# Interface edits in a nanobody designed against citrate lyase subunit gamma

The starting design is a 122-residue nanobody (VHH), modelled with all three complementarity-determining regions (CDRs) against the helices and adjoining loops of its target, citrate lyase subunit gamma. All structures and binding outcomes described here are computed, not measured.

Target sequence: MIEAGTHEKGDVFVSIEEGKREVIVKSKLERLYGDAIRETVEEVTRGIEAKIVVEDLGALDWVLRARLEAAIRKYGGEKI

Starting design: QVQLVESGGGSAQPGGSLRLSCAVSGSITNVIYRGWFRQAPGKQRELVARIKVHGGGKNYADSVKGRFTISRDNGWNTVYLQSNSLKPEDSAVYYCNVLALRSTGFGPDNYWGQGTQVTVSS

A model of the two together, with the target as the first chain:
Amino acid sequence: MIEAGTHEKGDVFVSIEEGKREVIVKSKLERLYGDAIRETVEEVTRGIEAKIVVEDLGALDWVLRARLEAAIRKYGGEKI
Amino acid sequence: QVQLVESGGGSAQPGGSLRLSCAVSGSITNVIYRGWFRQAPGKQRELVARIKVHGGGKNYADSVKGRFTISRDNGWNTVYLQSNSLKPEDSAVYYCNVLALRSTGFGPDNYWGQGTQVTVSS
């Protein structure tokens, strides 16, 4: 399991596990921001066959994107 | 500049075999998958097979499982698709693909070869 970010206020915690693609977004602000968060996760992780869990504690869009990128970088391979 | 160069395409009889090769010239960092896609006339491009660079996990389209095998050389310079028990429905242009994190912006992007035609006679 690959992880990035924290569970601190204003951050987001991202985990990636190899397997069939499944995107799970957990946010206490789901009603207000859930669709937007889910859209960003789908965009940034497009093409990755994995279970992706995002636990949002109020992260700005750029923080979310940065944490996703960090998780993907750890998940991916070396340069070829 | 990065280039993906396919080879090994051509014509086959039903039940025959072809071995496709894809060489990468240049350097790509943060590669997630190396793979093969195909596109028949009037259809959308579809995944055939991919291999995860880190860990080596492989995935195949249901339509090719048991017949096609993706592999690579030790240095990841070349990725292969061994295509056995070919059927007319396998006829398509086959594209080599790399999914890697883009150098600017967020998330991965695709690198594509020019394609190689595979034709299986009916």
């Amino acid at each position: 399991m690959i992880e990035a970010g924290t569970h601190e206020k204003g951050d987001v915690f991202v985990s990636i596990e190899e397997g069939k693609r499944e995107v799970i977004v957990k946010s206490k602000l789901e009603r207000l921001y859930g669709d937007a968060i889910r859209e960003t996760v789908e965009e940034v992780t497009r093409g990755i066959e994995a279970k992706i869990v995002v636990e949002d504690l109020g992260a700005l869009d750029w923080v979310l994107r940065a944490r996703l990128e960090a998780a993907i970088r750890k998940y991916g391979g070396e340069k070829i | 500049q990065v280039q993906l160069v396919e080879s090994g395409g051509g014509s086959a009889q039903p039940g025959g075999s072809l071995r496709l090769s894809c060489a990468v010239s240049g350097s790509i960092t943060n590669v997630i998958y190396r793979g093969w896609f195909r596109q028949a006339p009037g259809k959308q491009r579809e995944l055939v097979a991919r291999i995860k660079v880190h860990g080596g996990g492989k995935n195949y389209a249901d339509s090719v499982k048991g017949r096609f095998t993706i592999s690579r050389d030790n240095g990841w310079n070349t990725v292969y698709l061994q295509s056995n028990s070919l059927k007319p429905e396998d006829s398509a242009v086959y594209y080599c693909n790399v999914l890697a994190l883009r150098s600017t912006g967020f998330g991965p992007d695709n690198y594509w070869g020019q394609g190689t035609q595979v034709t299986v006679s009916s």

Numbering is sequential along each chain and follows no antibody scheme. CDR1 runs along the target's C-terminal tail, where binder Ile28 and Val31 pair backbone to backbone with target Ile80 and Gly77. Binder Ile32 and Tyr33 meet a hydrophobic patch around target Ile48. In CDR2, Arg50 forms a salt bridge with target Glu49, and Lys52 lies against target Glu18 and Tyr75. In CDR3, Leu99 rests on target Gly47, while Leu101 and Phe106 cover the helical surface around target Glu69. Each variant is made from the running best, initially this design, and compared with it.

(1) With p.Leu99Trp, the predicted affinity of the binder for the target falls sharply. The original leucine sits on target Gly47, where the lack of a side chain allows a close approach to the backbone. The variant cannot be placed reliably on the target, so its contacts are unknown, but the indole ring may be too bulky for this spot.

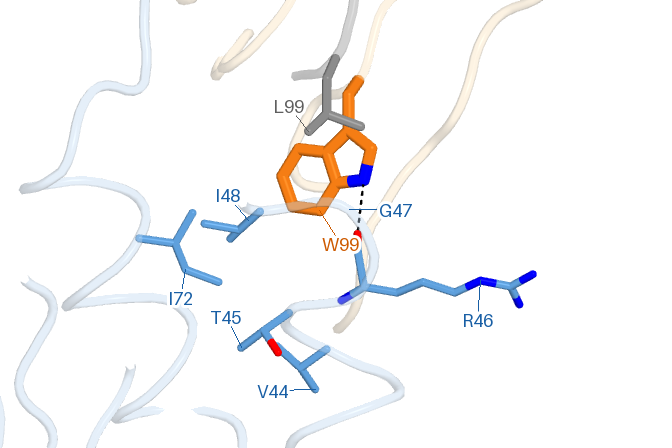
The p.Leu99Trp site near target Arg46, Gly47 and Ile48, with the old side chain in gray, the new one in orange and target residues in blue. The close-ups each come from a single predicted structure, whose polar contacts are dashed; the description keeps to bonds found in a majority of the models.

(2) p.Leu99Asn on the binder: predicted binding is down against the running best. Again no dependable complex emerges. Asparagine is near leucine in size but polar, which suggests that the contact with target Gly47 depends on hydrophobic character as well as fit.

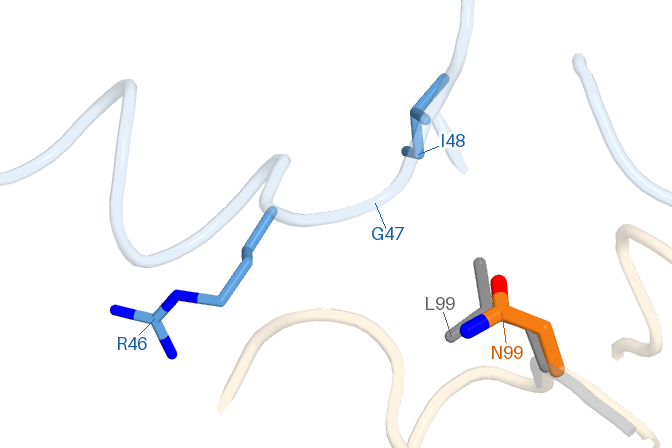
Binder edit p.Leu99Asn beside target Arg46, Gly47 and Ile48.

(3) If p.Tyr33Phe + p.Phe106Pro is introduced, the prediction for binding is severe impairment. The first edit removes the hydroxyl available for hydrogen bonding to the backbone of target Glu49. The second takes an aromatic ring off target Val44, Trp62, Arg65 and Glu69 and constrains the CDR3 backbone. The variant's placement is uncertain, and either edit could be responsible.

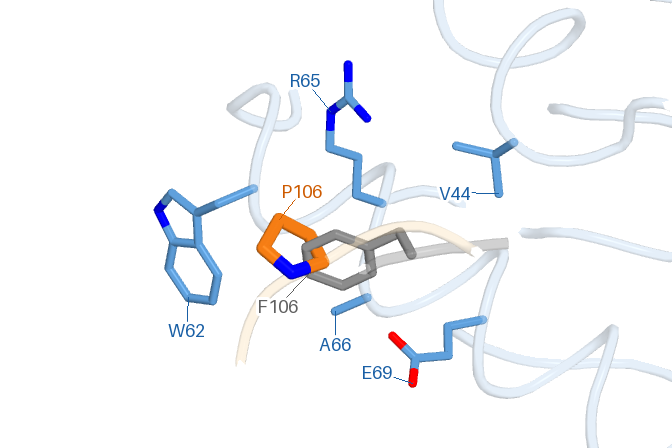
Binder edit p.Phe106Pro with target Val44, Trp62, Arg65 and Glu69.

(4) With p.Ser27Ile + p.Leu99Ser, predicted affinity drops steeply. Isoleucine cannot reproduce the hydrogen bond from the binder's Ser27 side chain to the backbone of target Ile80, and serine at 99 offers target Gly47 little nonpolar surface. No reliable binding geometry is found. The result fits the earlier losses at position 99, although the edits are not separated.

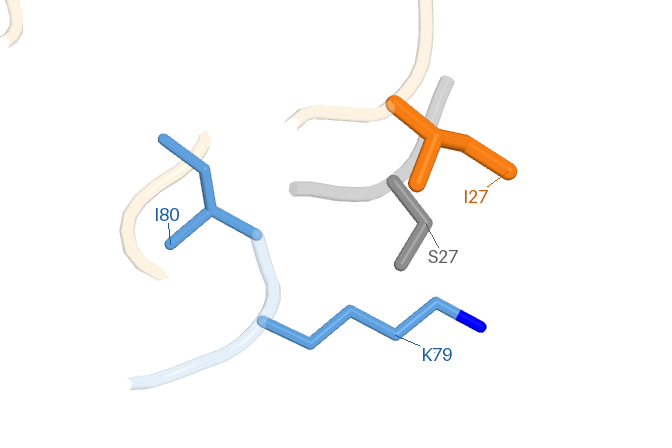
Binder edit p.Ser27Ile next to target Lys79 and Ile80.

(5) p.Thr29Lys + p.Tyr33Lys on the binder: computed binding is far below that of the running best. Binder Thr29 originally lies against target Lys79, and Tyr33 against target Ile48. The new lysines could bring like charges together at the first site and put a charge on hydrophobic surface at the second, but there is no trustworthy structure to check this against.

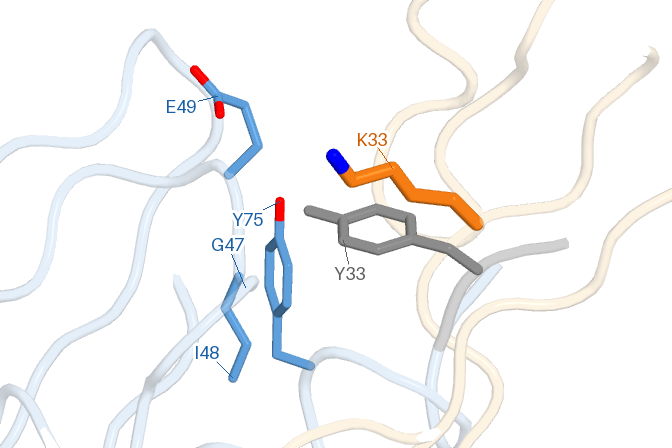
Binder edit p.Tyr33Lys among target Gly47, Ile48, Glu49 and Tyr75.

(6) If p.Lys52Arg is introduced, the predicted verdict is improvement. Arginine keeps the packing on target Tyr75 and the hydrogen bond to its backbone, and forms a salt bridge with target Glu18. Binder Asn30 and Val31 also gain backbone hydrogen bonds with target Glu78. The broad guanidinium group may span the target's carboxylate and backbone more comfortably than lysine's amine does. This variant becomes the running best.

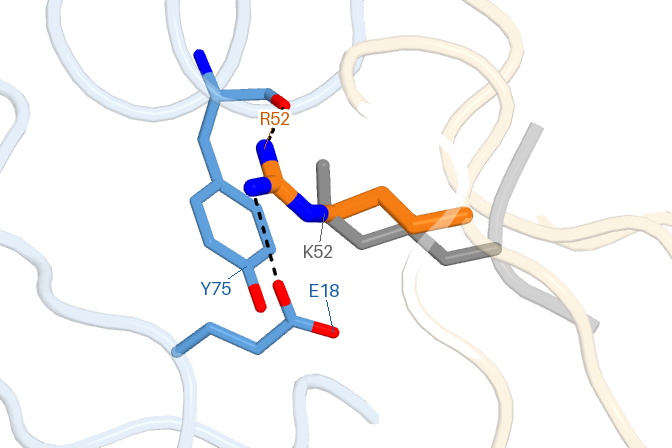
Binder edit p.Lys52Arg with target Glu18 and Tyr75.

(7) With p.Ile32His + p.Val53His, modelled affinity falls a long way. In the running best, Ile32 nestles among target Ile48, Ile72, Tyr75 and Gly76, and Val53 touches target Glu78. A polar imidazole plausibly suits the largely hydrophobic site of Ile32 poorly. The variant has no well-defined bound position, however, and the loss cannot be assigned to one histidine.

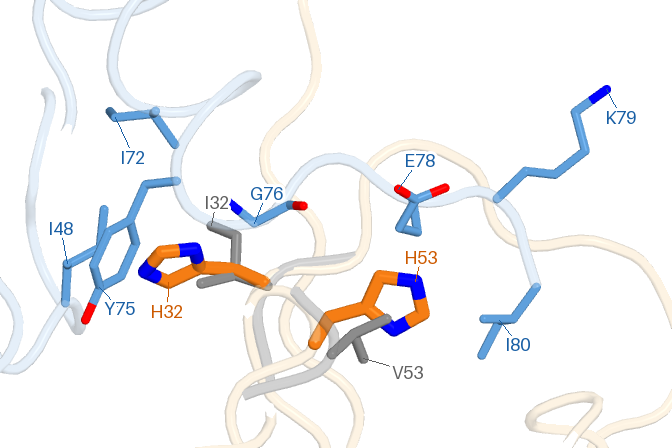
The p.Ile32His + p.Val53His variant laid onto the earlier design's pose, near target Ile48, Ile72, Tyr75 and Glu78.

(8) p.Gly26Asp + p.Leu99Gly on the binder: predicted binding is down heavily. Binder Gly26 only grazes target Ile80, and aspartate adds charge and restricts the backbone there. Glycine at 99 deletes the side chain that covers target Gly47. That deletion is a reasonable suspect, but the edits come together and the new contacts cannot be established.

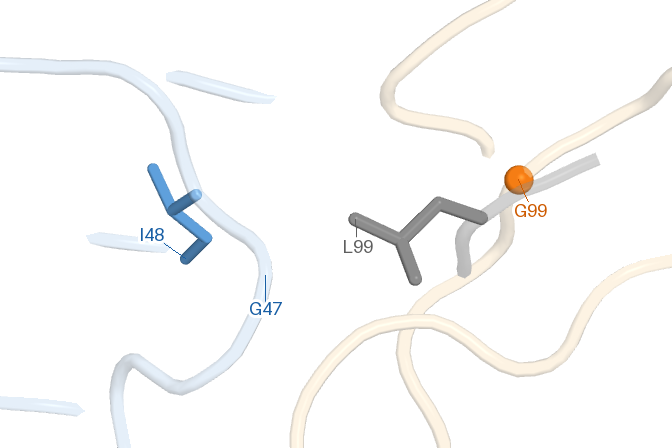
Binder edit p.Leu99Gly opposite target Gly47 and Ile48.

(9) If p.Arg52Lys + p.Gly57Arg is introduced, binding is expected to be impaired. The restored lysine still bonds to the backbone of target Tyr75 and here also forms a salt bridge with target Glu18, which the new Arg57 scarcely reaches. Elsewhere, binder Val31 loses its backbone bond to target Gly77, and binder Ile32 and His54 lose packing on target Ile72 and Gly76, respectively. The result agrees with a preference for arginine at 52 that goes beyond its charge, though Arg57 may contribute.

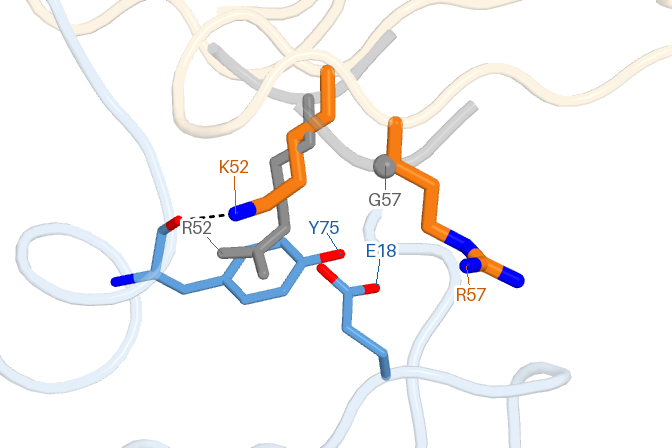
Binder edits p.Arg52Lys + p.Gly57Arg with target Glu18 and Tyr75.

(10) With p.Gly57Ala + p.Arg102Lys, predicted affinity stays about where it was. Alanine, like glycine, only brushes target Glu18, and the marginal contact of binder residue 102 with target Glu69 lapses. Binder Tyr33 and Arg50 gain packing on target Tyr75 and Glu49, respectively, without evident benefit. Both edits are mild and peripheral, and neither is kept.

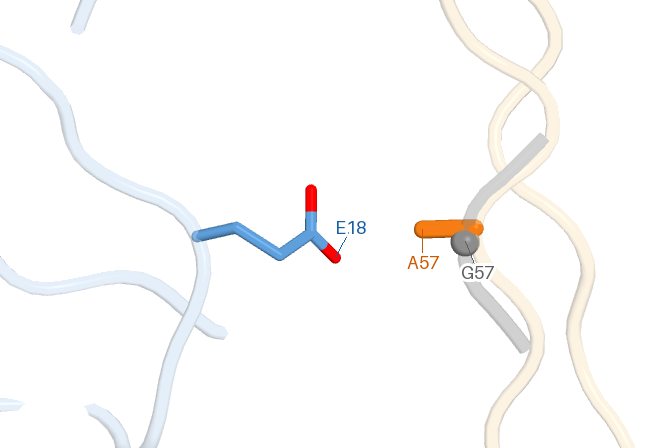
Binder edit p.Gly57Ala near target Glu18.

(11) p.Arg52Tyr on the binder: computed binding is down markedly against the running best. Tyrosine cannot form the salt bridge with target Glu18, and its rigid ring may be unable to preserve the bond to the backbone of target Tyr75. No convincing complex is obtained, but this single edit suggests that the site favors a flexible, positively charged side chain.

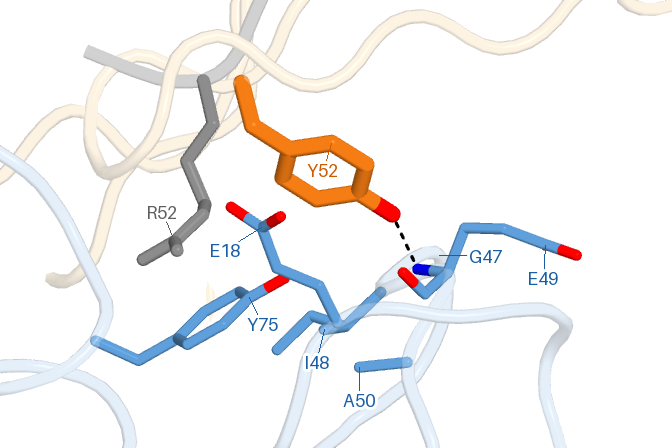
Binder edit p.Arg52Tyr with target Glu18, Ile48, Glu49 and Tyr75.

(12) If p.Arg52Ile + p.Leu99Asn is introduced, the computed verdict is a large impairment. Isoleucine can make neither of arginine's polar contacts with target Glu18 and Tyr75, and asparagine at 99 is already unfavorable alone in variant 2. The binder's position on the target is unresolved, and both edits may contribute.

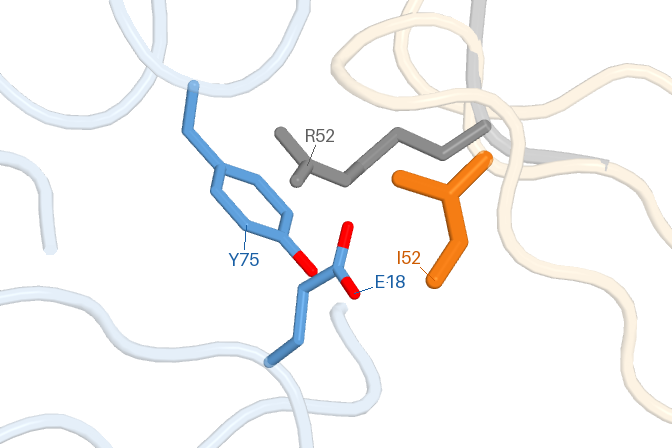
Binder edit p.Arg52Ile beside target Glu18 and Tyr75.

(13) With p.Gly57Asn, modelled affinity is essentially unchanged. Asparagine settles against target Glu18, which glycine hardly meets. Binder His54 gains a hydrogen bond to target Glu78, and the extra packing of binder Tyr33 and Arg50 seen in variant 10 returns. These added contacts do not explain the flat result, and the edit is not carried forward.

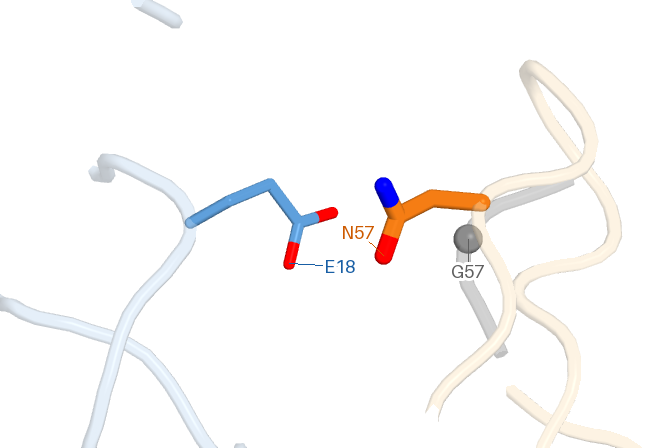
Binder edit p.Gly57Asn next to target Glu18.

(14) p.Ser27Pro on the binder: predicted binding is roughly flat against the running best. Proline gives up the hydrogen bond to the backbone of target Ile80 and makes no lasting contact. The backbone bonds from binder Asn30 and Val31 to target Glu78 also disappear, as does the packing of binder Arg34 on target Ile80. These particular contacts with the tail therefore appear dispensable. Ser27 is retained.

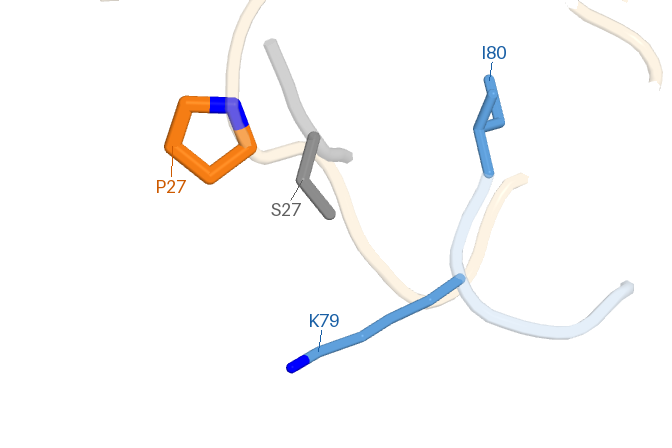
Binder edit p.Ser27Pro alongside target Lys79 and Ile80.

(15) If p.Gly57Ser + p.Thr104Glu is introduced, binding is predicted to improve. The serine hydrogen bonds to target Glu18, and binder Arg52 gains packing on the same residue. Binder position 104 has no persistent target contact before or after. A small hydroxyl donor beside the carboxylate is the more visible explanation, but no variant isolates it. Both edits enter the running best.

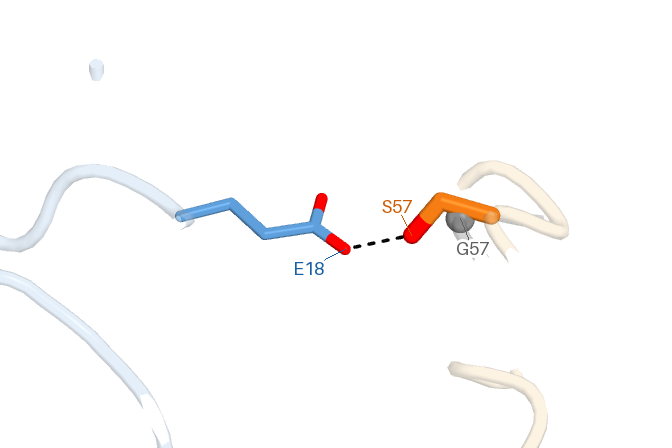
Binder edit p.Gly57Ser with target Glu18.

(16) With p.His54Asn + p.Phe106Gln, predicted affinity rises. Asparagine keeps histidine's packing on target Gly76 and adds hydrogen bonds to the backbone of target Lys74 and Gly76, at a helix end where an amide can find free partners. Glutamine gives up phenylalanine's packing on target Val44, Arg65 and Glu69, and its backbone bonds to target Arg46. The backbone of binder Gly105 now bonds to target Arg65 and Glu69, suggesting that CDR3 resettles. Binder Val53 gains packing on target Ile80, while Arg52 loses its packing on target Glu18. Neither edit can be credited alone, and the variant becomes the running best.

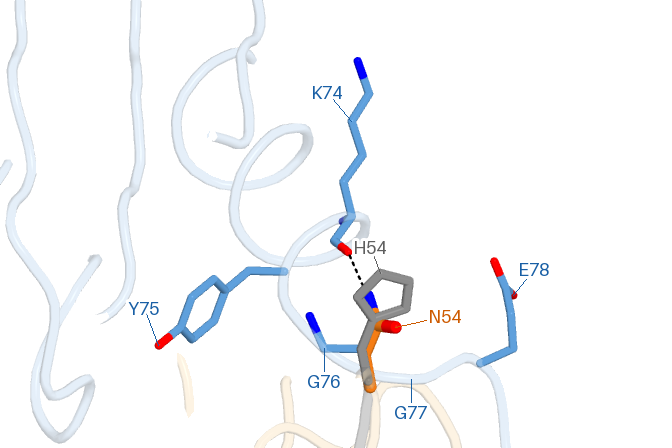
Binder edit p.His54Asn near target Lys74, Tyr75 and Gly76.

(17) p.Glu104Lys on the binder: computed binding is about level with the running best. Binder Glu104 now lies close to the like charge of target Glu69, so reversing it might seem helpful. The lysine makes only glancing contact there, however, and binder Pro108 loses its packing on target Arg46. Charge at this position seems to matter little, and Glu104 stays.

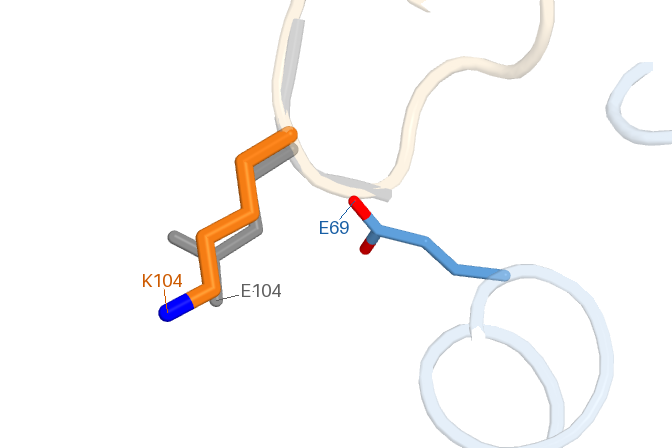
Binder edit p.Glu104Lys beside target Glu69.

The best design overall is variant 16, which carries p.Lys52Arg + p.His54Asn + p.Gly57Ser + p.Thr104Glu + p.Phe106Gln. Its predicted binding is far better than that of the starting design, and its interface is modelled with moderate confidence.

Final design: QVQLVESGGGSAQPGGSLRLSCAVSGSITNVIYRGWFRQAPGKQRELVARIRVNGGSKNYADSVKGRFTISRDNGWNTVYLQSNSLKPEDSAVYYCNVLALRSEGQGPDNYWGQGTQVTVSS

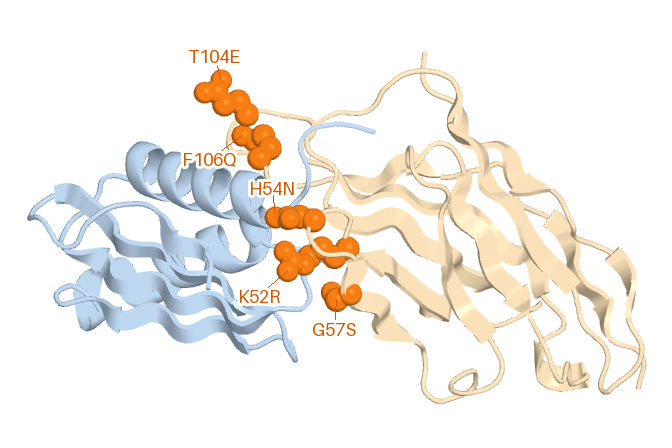
The whole final complex, with the target in pale blue, the binder in pale orange and the side chains that differ from the start as orange spheres.

Against this target, the predictions favor a hydrophobic center flanked by polar contacts. In the center, binder Ile32 and Tyr33 cover the patch formed by target Ile48, Ile72 and Tyr75, and a medium-sized aliphatic side chain, Leu99, rests on target Gly47. The CDR1 backbone pairs with the target's tail, although some of those bonds can lapse at little predicted cost. In CDR2, the clearest preference is arginine at 52, linking target Glu18 and Tyr75. Serine at 57 toward target Glu18, asparagine at 54 toward the target's helix end and glutamine at 106 in CDR3 are also favored, each only as part of a pair of edits. Binder positions 27, 102 and 104 tolerate some change.

The predictions argue against bulky or polar replacements for binder Leu99 and against uncharged residues at 52. On the weaker evidence of paired edits, they also discourage glycine at 99, replacing Tyr33, placing histidines at 32 and 53, and putting proline at 106.